The target is ClpS from an unclassified Bradyrhizobium, an adaptor protein of the ATP-dependent Clp protease. The site is a helical surface where charged and polar side chains surround a valine and a cysteine.

Target sequence: MLEVLVFNDDVTPMDFVVNVLERVFGKSRDEAIKIMLEAHHDGQASCGVYAETHARDLASRAKVCAEQAGHPLKFSVAKATPSG

The binder is an antibody Fv, which starts as: VH: DVQLQESGPSLVKPSQTLSLTCSVTGDSVTSSSWSWIRKFPGNRLEYMGYVSYDGLIAYNPSLKSRISITRDTSKNQYYLDLNSVTTEDTATYYCANKDGAYWGQGTLVTVSA VL: DIVLTQSPATLSVTPGNSVSLSCRASQSVDDFLHWYQQKSHESPRLLIKYADQLQSGIPSRFRGRGRGTRFRLSINSVETEDFGMYFCQQTDSLPYTFGGGTKLEIK

Backbone model:
Amino acid sequence: MLEVLVFNDDVTPMDFVVNVLERVFGKSRDEAIKIMLEAHHDGQASCGVYAETHARDLASRAKVCAEQAGHPLKFSVAKATPSG
Amino acid sequence: DVQLQESGPSLVKPSQTLSLTCSVTGDSVTSSSWSWIRKFPGNRLEYMGYVSYDGLIAYNPSLKSRISITRDTSKNQYYLDLNSVTTEDTATYYCANKDGAYWGQGTLVTVSA
Amino acid sequence: DIVLTQSPATLSVTPGNSVSLSCRASQSVDDFLHWYQQKSHESPRLLIKYADQLQSGIPSRFRGRGRGTRFRLSINSVETEDFGMYFCQQTDSLPYTFGGGTKLEIK
């Protein structure tokens, strides 16, 4: 299982971030807004935890959406860490 | 087994459009993501772009004004169109699935007057 | 564009010996780094995805490692079928880019 992370930047419009989370990750509008605000406040946020092949596909598609829209929005994948 | 084969002209004149076909067998063209890669003389590889299973298209920005990648589900083929070619576009062109597990044999296209 | 610098450009080895090939990225690509082999007159063959994931049908003598900007491909006990070109590729950001290649040749 891998976690997909989104990172804050000072350029990407907040509504674009919400749109990517909805369209690529299938988040509801409320969930997408929460994740976007978390990234804004904390520097990064989890987009979710997925099976490895799916996580990498989602991260790749999100990166392409941002690049084609001309935004510096960054995504990465990491091993899922159990939270205490 | 998935197999890919490039087809199209081996010689194209400058300023014309280079058009190539990739024929896919063993998978549906809409079930996977498909790319075009080219190899220049001197072993330099360049990723040109891909079309994803859901229709998302991504192009190398250096080619964005000249490139088109399309699919035809009825023929189970996808295509490369590269317009306004110059001699700098001379290369071996490969079709491949996006994750690089399956490649065509490659086709050499020479751009020359 | 992310530049991938492969070294050495050419590596001469006697079969049975082990080698290590280098790929350095101009900025972090996390683990979105892949390795291909290309023999003369053949299409590229995917060996390793995501820095260290050996692909089905690839001999276990191939091993990848790295993250960020520095990556290596190791071949333990090189066999005669291993001679050819090796390329790294990043898929972290567009344009996806390849390294210039390392030629593995018989000593």

All structures and binding outcomes here are predicted by computer, not measured. Numbering runs sequentially along each chain. Binder residues are marked VH or VL, and unmarked residues belong to the target. Each mutant is made from the current lead and compared with it, beginning with the starting design.

Would VH Lys98Ser make a stronger or a weaker candidate for binding ClpS? Weaker, the model suggests. This CDR-H3 lysine hydrogen-bonds to Ser60, whereas serine makes no lasting contact. It is probably too short to bridge the gap, and the edit is dropped.

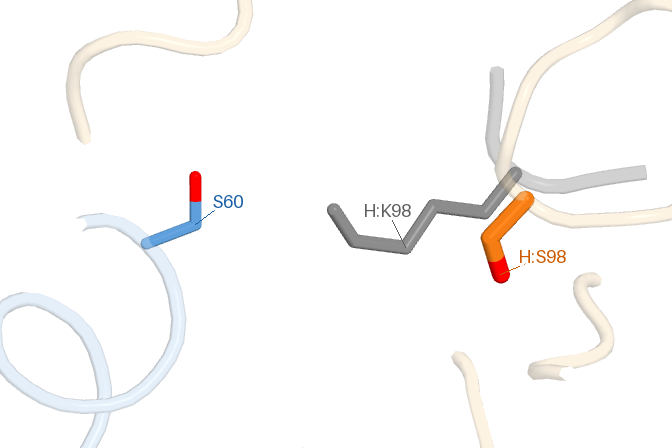
VH Lys98Ser beside Ser60, with the old side chain gray, the new one orange and the target's residues blue. Throughout, dashed lines are the polar contacts of just the one model drawn; the discussion ignores those that don't recur across predictions.

Does VH Ala58Val/VL Tyr50Lys weaken predicted binding? Yes, greatly, and neither edit is kept. VH Ala58 in CDR-H2 grazes Val64 and Gln68, while VL Tyr50 in CDR-L2 rests against Arg56. The mutant cannot be placed reliably on the target, so its contacts are unknown. Valine may crowd its neighbors, or lysine may repel Arg56, but the two effects cannot be separated.

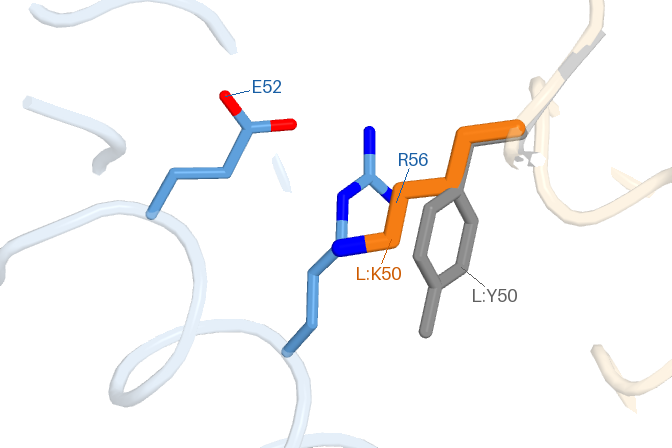
VL Tyr50Lys near Glu52 and Arg56, with the mutant laid onto the earlier design's pose.

Might VL Asp92Thr be expected to bind more poorly? Yes, much poorer binding is expected, so the aspartate stays. From CDR-L3 it forms a salt bridge with Lys63, and with threonine no dependable bound arrangement emerges. A short, branched, neutral side chain may be unable to engage the lysine.

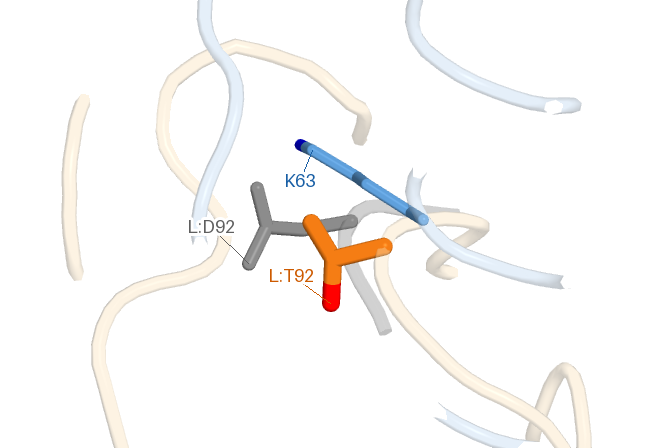
VL Asp92Thr beside Lys63.

With VL Phe32Glu, is the binder predicted to become less sticky toward ClpS? No, stickier. The phenylalanine in CDR-L1 lies against Lys63, and glutamate turns that contact into a salt bridge. Lysine offers both a hydrocarbon stem and a charged tip, and pairing with the tip appears more valuable here. This mutant becomes the current lead.

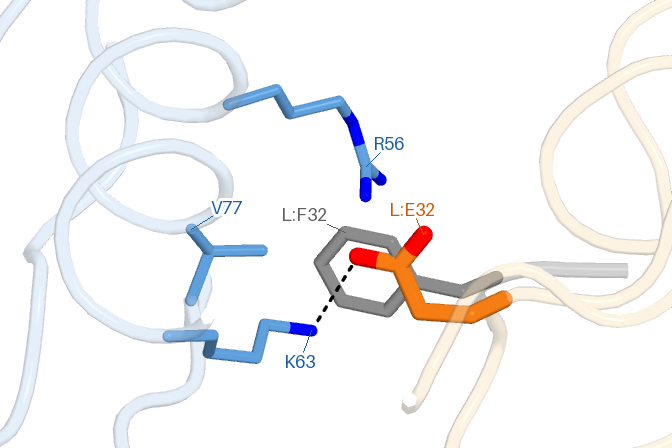
VL Phe32Glu with Arg56, Lys63 and Val77.

Would VH Ala58Gly be a stronger or a weaker candidate? Weaker, by prediction, and it is set aside. The alanine's light touch on Val64 and Gln68 disappears, and the binder shifts. VH Tyr50 gains a hydrogen bond to Glu67, and VH Leu56 meets Cys65 and Gln68. However, VH Tyr53 loses its hydrogen bond and packing with Asp57, and VH Asp54 loses its salt bridge to Arg61. The alanine may help hold CDR-H2 in position, which flexible glycine would do less well.

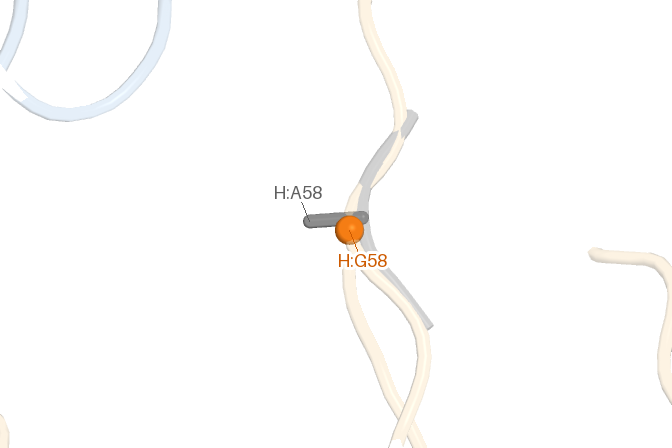
VH Ala58Gly, with the old binder laid onto the new pose and no target residue close enough to draw.

Does VH Tyr53His/VL Gln55Glu weaken binding? No, it is predicted to strengthen it, and both edits enter the current lead. In CDR-H2, tyrosine hydrogen-bonds to Asp57 and Arg61 and leans on both; histidine retains just the hydrogen bonds. Nearby, VH Asp54 now packs against Arg61, and VH Leu56 against Cys65. The smaller ring may let the loop settle closer. VL position 55 in CDR-L2 has no persistent contact before or after, but its new charge could still contribute, so neither edit can claim the gain alone.

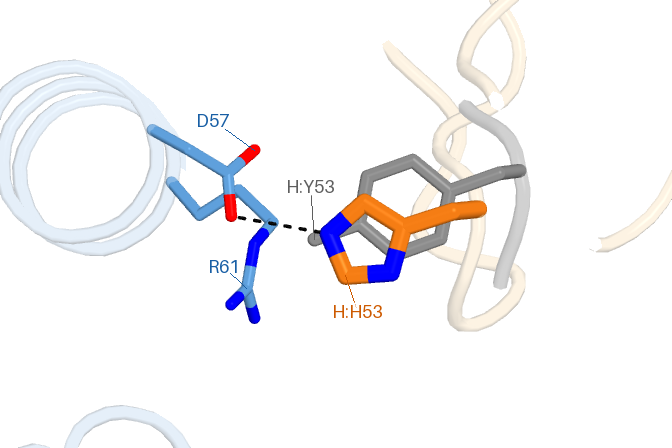
VH Tyr53His with Asp57 and Arg61.

Might VH His53Phe/VL Leu94Gly be expected to bind more poorly? Yes, it should bind far worse, and the pair is discarded. Phenylalanine lies against Arg61 but lacks the polar atoms for histidine's two hydrogen bonds. In CDR-L3, glycine preserves the backbone hydrogen bond to Glu67 but gives up leucine's packing on Val64 and Glu67. The recently gained contacts of VH Asp54 and VH Leu56 vanish too. Either edit, or both, could be responsible.

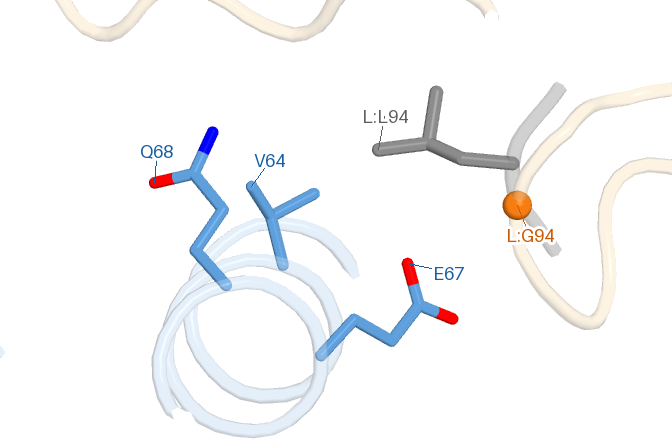
VL Leu94Gly with Val64, Glu67 and Gln68.

With VL Tyr50Leu, does the modelled binder become less sticky? Yes, much less, so tyrosine remains. Leucine still lies against Arg56, but three other contacts go: the VL Glu32 salt bridge to Lys63, the VL Gln53 hydrogen bond to Glu52, and VL Leu94's packing on Glu67. A flat aromatic ring suits arginine's planar charged group, and that fit may steady the whole VL side of the interface.

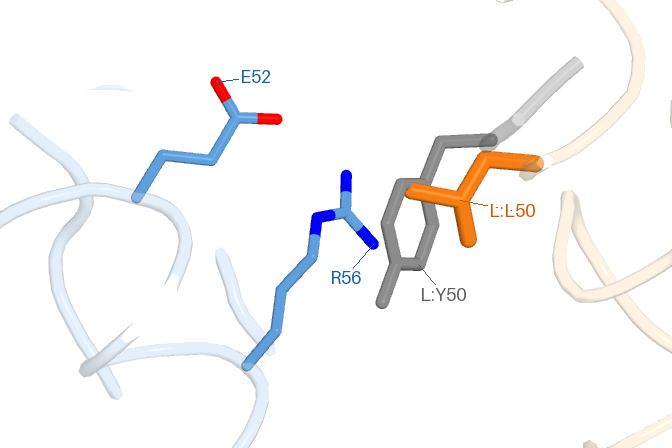
VL Tyr50Leu with Glu52 and Arg56.

Would VH Leu56Gln/VL Asp31Ile be a stronger or a weaker candidate? Far weaker, the prediction says, and it goes no further. The CDR-H2 leucine covers Arg61, Val64 and Cys65; glutamine keeps only the Val64 packing and adds a hydrogen bond to the Arg61 backbone. In CDR-L1, isoleucine merely brushes Arg56, where aspartate made a salt bridge. VH His53 gains packing on Arg61 but loses its bond to Asp57, and VH Asp54 no longer packs against Arg61. Lost nonpolar cover and a lost charge pair are both plausible causes.

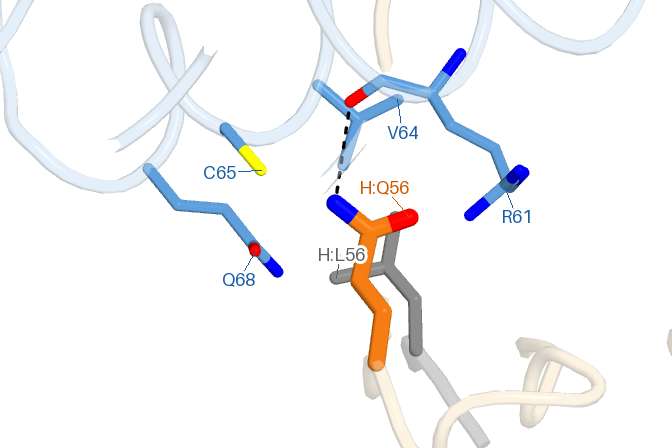
VH Leu56Gln with Arg61, Val64, Cys65 and Gln68.

Does VH His53Trp/VL Leu94Thr weaken binding? Yes, according to the model, so the current lead stands. Tryptophan trades histidine's hydrogen bonds for packing on Leu58 and Arg61. Threonine keeps the backbone bond to Glu67 and adds another hydrogen bond to it, but loses leucine's packing. Elsewhere, VL Tyr96 bonds to Ser60, VH Leu56 leaves Cys65, and VH Asp99 comes close to the like-charged Asp57. The new contacts apparently fail to cover the combined cost.

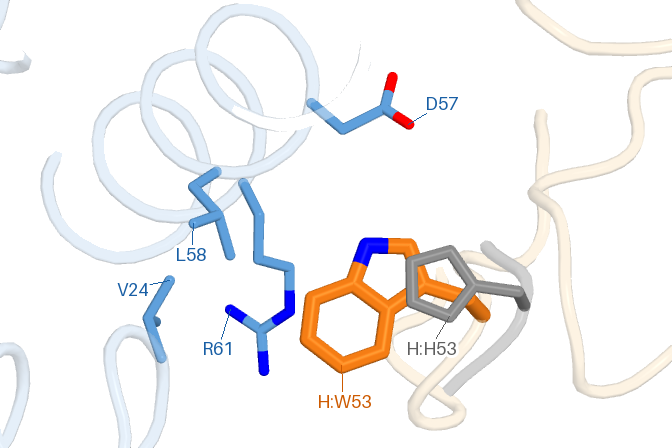
VH His53Trp with Val24, Asp57, Leu58 and Arg61.

Might VH Leu56Phe/VL Gln53Glu be expected to bind more poorly? No; binding should be similar, and the edits are not adopted. Phenylalanine covers the same three residues as leucine. In CDR-L2, glutamate loses glutamine's hydrogen bond to Glu52 and only skims Arg56. VH Ser52 gains a hydrogen bond to Arg61, while VH His53 loses both of its own and VH Asp54 loses its packing there. The contacts do not explain why these losses cost so little.

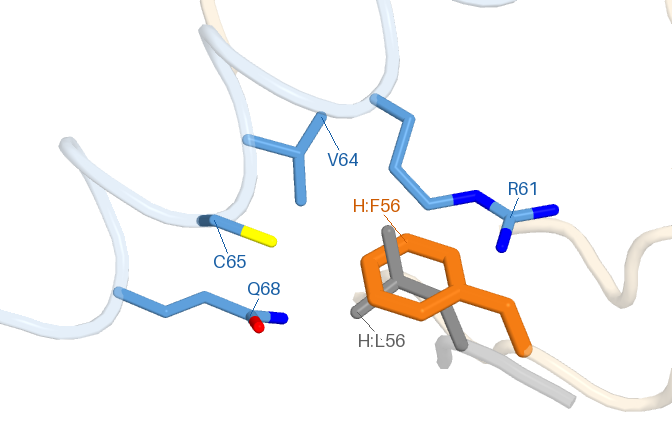
VH Leu56Phe with Arg61, Val64, Cys65 and Gln68.

With VL Asp92Gln, is the binder expected to become less sticky? No, about equally sticky, and the current lead keeps its aspartate. That residue holds Lys63 through a salt bridge and a backbone hydrogen bond, whereas glutamine makes a neutral hydrogen bond. A polar group that reaches the lysine therefore seems sufficient. Glutamine is longer than the threonine tried earlier, but it also has VL Glu32 nearby to supply a charge, which that mutant lacked.

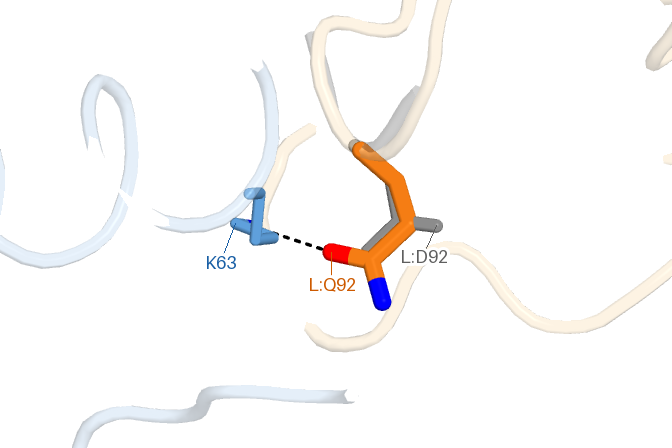
VL Asp92Gln beside Lys63.

Would VH His53Gln be a stronger or a weaker candidate? Weaker in the model, so histidine stays. Its hydrogen bonds to Asp57 and Arg61 give way to a faint contact with Asp57. Polarity alone seems insufficient here: a rigid ring may present its bonding atoms better than a flexible amide does.

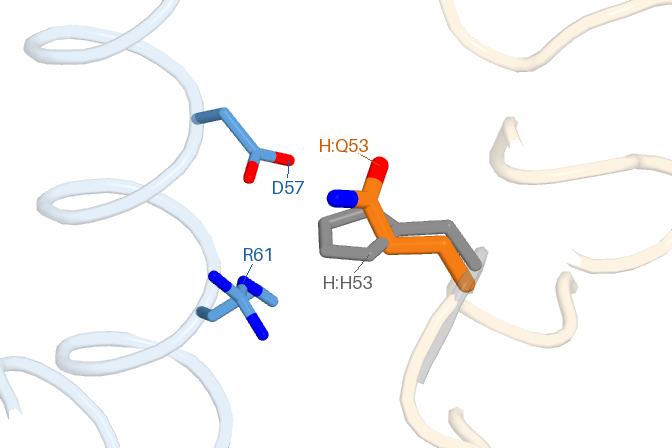
VH His53Gln with Asp57 and Arg61.

Does VH Ile57Leu weaken binding? No, the prediction is that it strengthens it, making this mutant the current lead. Both residues bond to Gln68 through the CDR-H2 backbone, and the one new contact is VL Leu94 packing against Gln68. The benefit is probably indirect, perhaps because moving the side chain's branch away from the backbone lets the loop adjust.

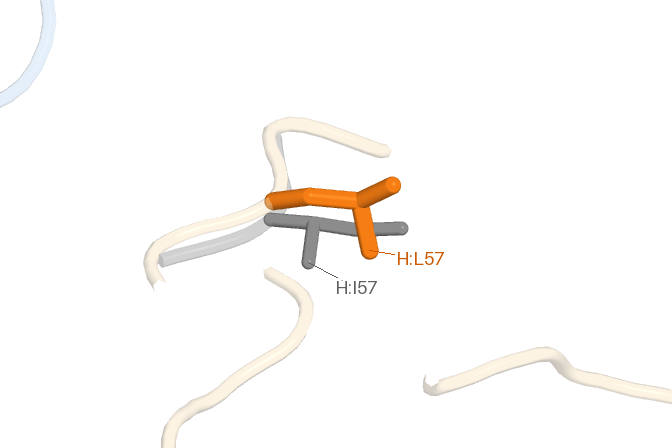
VH Ile57Leu, with no target residue close enough to draw.

Might VH Ser52Arg/VL-unchanged VH Leu56Tyr be expected to bind more poorly? Yes, far poorer binding is expected, and both edits are rejected. The CDR-H2 serine hardly reaches Arg61, whereas arginine presses against it, bringing two positive charges together. Tyrosine keeps the Val64 contact and bonds to Gln68, but leaves Arg61 and Cys65. VH Asp54 loses both its salt bridge and its packing with Arg61, and VH Tyr50 loses Val64. Repulsion is a likely contributor, though the tyrosine may share the blame.

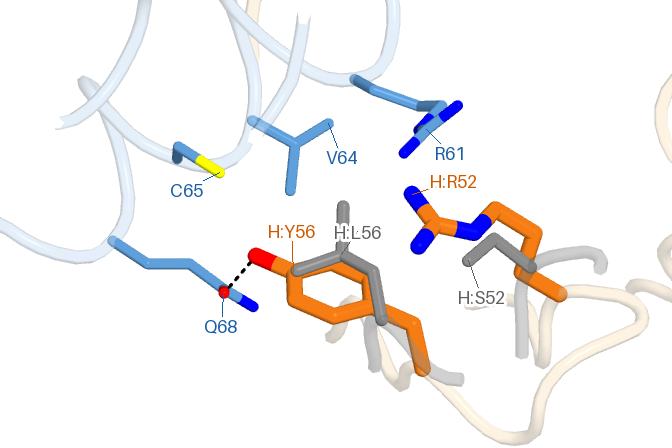
VH Ser52Arg/Leu56Tyr with Arg61, Val64, Cys65 and Gln68.

The best design overall carries VH Tyr53His/Ile57Leu and VL Phe32Glu/Gln55Glu. It is predicted to bind far better than the start, with a confidently modelled interface.

Its sequence is: VH: DVQLQESGPSLVKPSQTLSLTCSVTGDSVTSSSWSWIRKFPGNRLEYMGYVSHDGLLAYNPSLKSRISITRDTSKNQYYLDLNSVTTEDTATYYCANKDGAYWGQGTLVTVSA VL: DIVLTQSPATLSVTPGNSVSLSCRASQSVDDELHWYQQKSHESPRLLIKYADQLESGIPSRFRGRGRGTRFRLSINSVETEDFGMYFCQQTDSLPYTFGGGTKLEIK

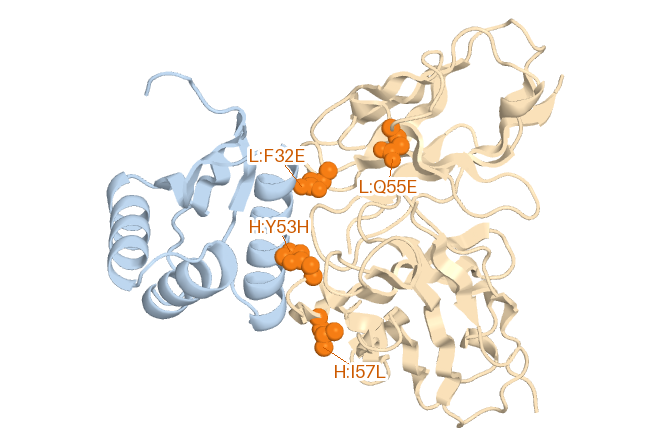
The whole final complex, with the target pale blue, the binder pale orange and the side chains that differ from the start as orange spheres.

The predictions favor acidic partners for the target's basic residues: VL Asp31 for Arg56, VH Asp54 for Arg61 and VL Glu32 for Lys63, supported by aspartate or glutamine at VL 92. They favor an aromatic ring at VL 50 against Arg56, a hydrogen-bonding ring at VH 53 for Asp57 and Arg61, and the reach of VH Lys98 to Ser60. Around Val64 they favor nonpolar cover from VH Leu56 (or perhaps phenylalanine), VH Ala58 and VL Leu94. Backbone bonds hold Glu67 and Gln68, with leucine preferred to isoleucine at VH 57. They disfavor glycine at VH 58 and threonine at VL 92. Paired edits also suggest, less certainly, avoiding positive charge beside either arginine and any loss of the packing on Val64.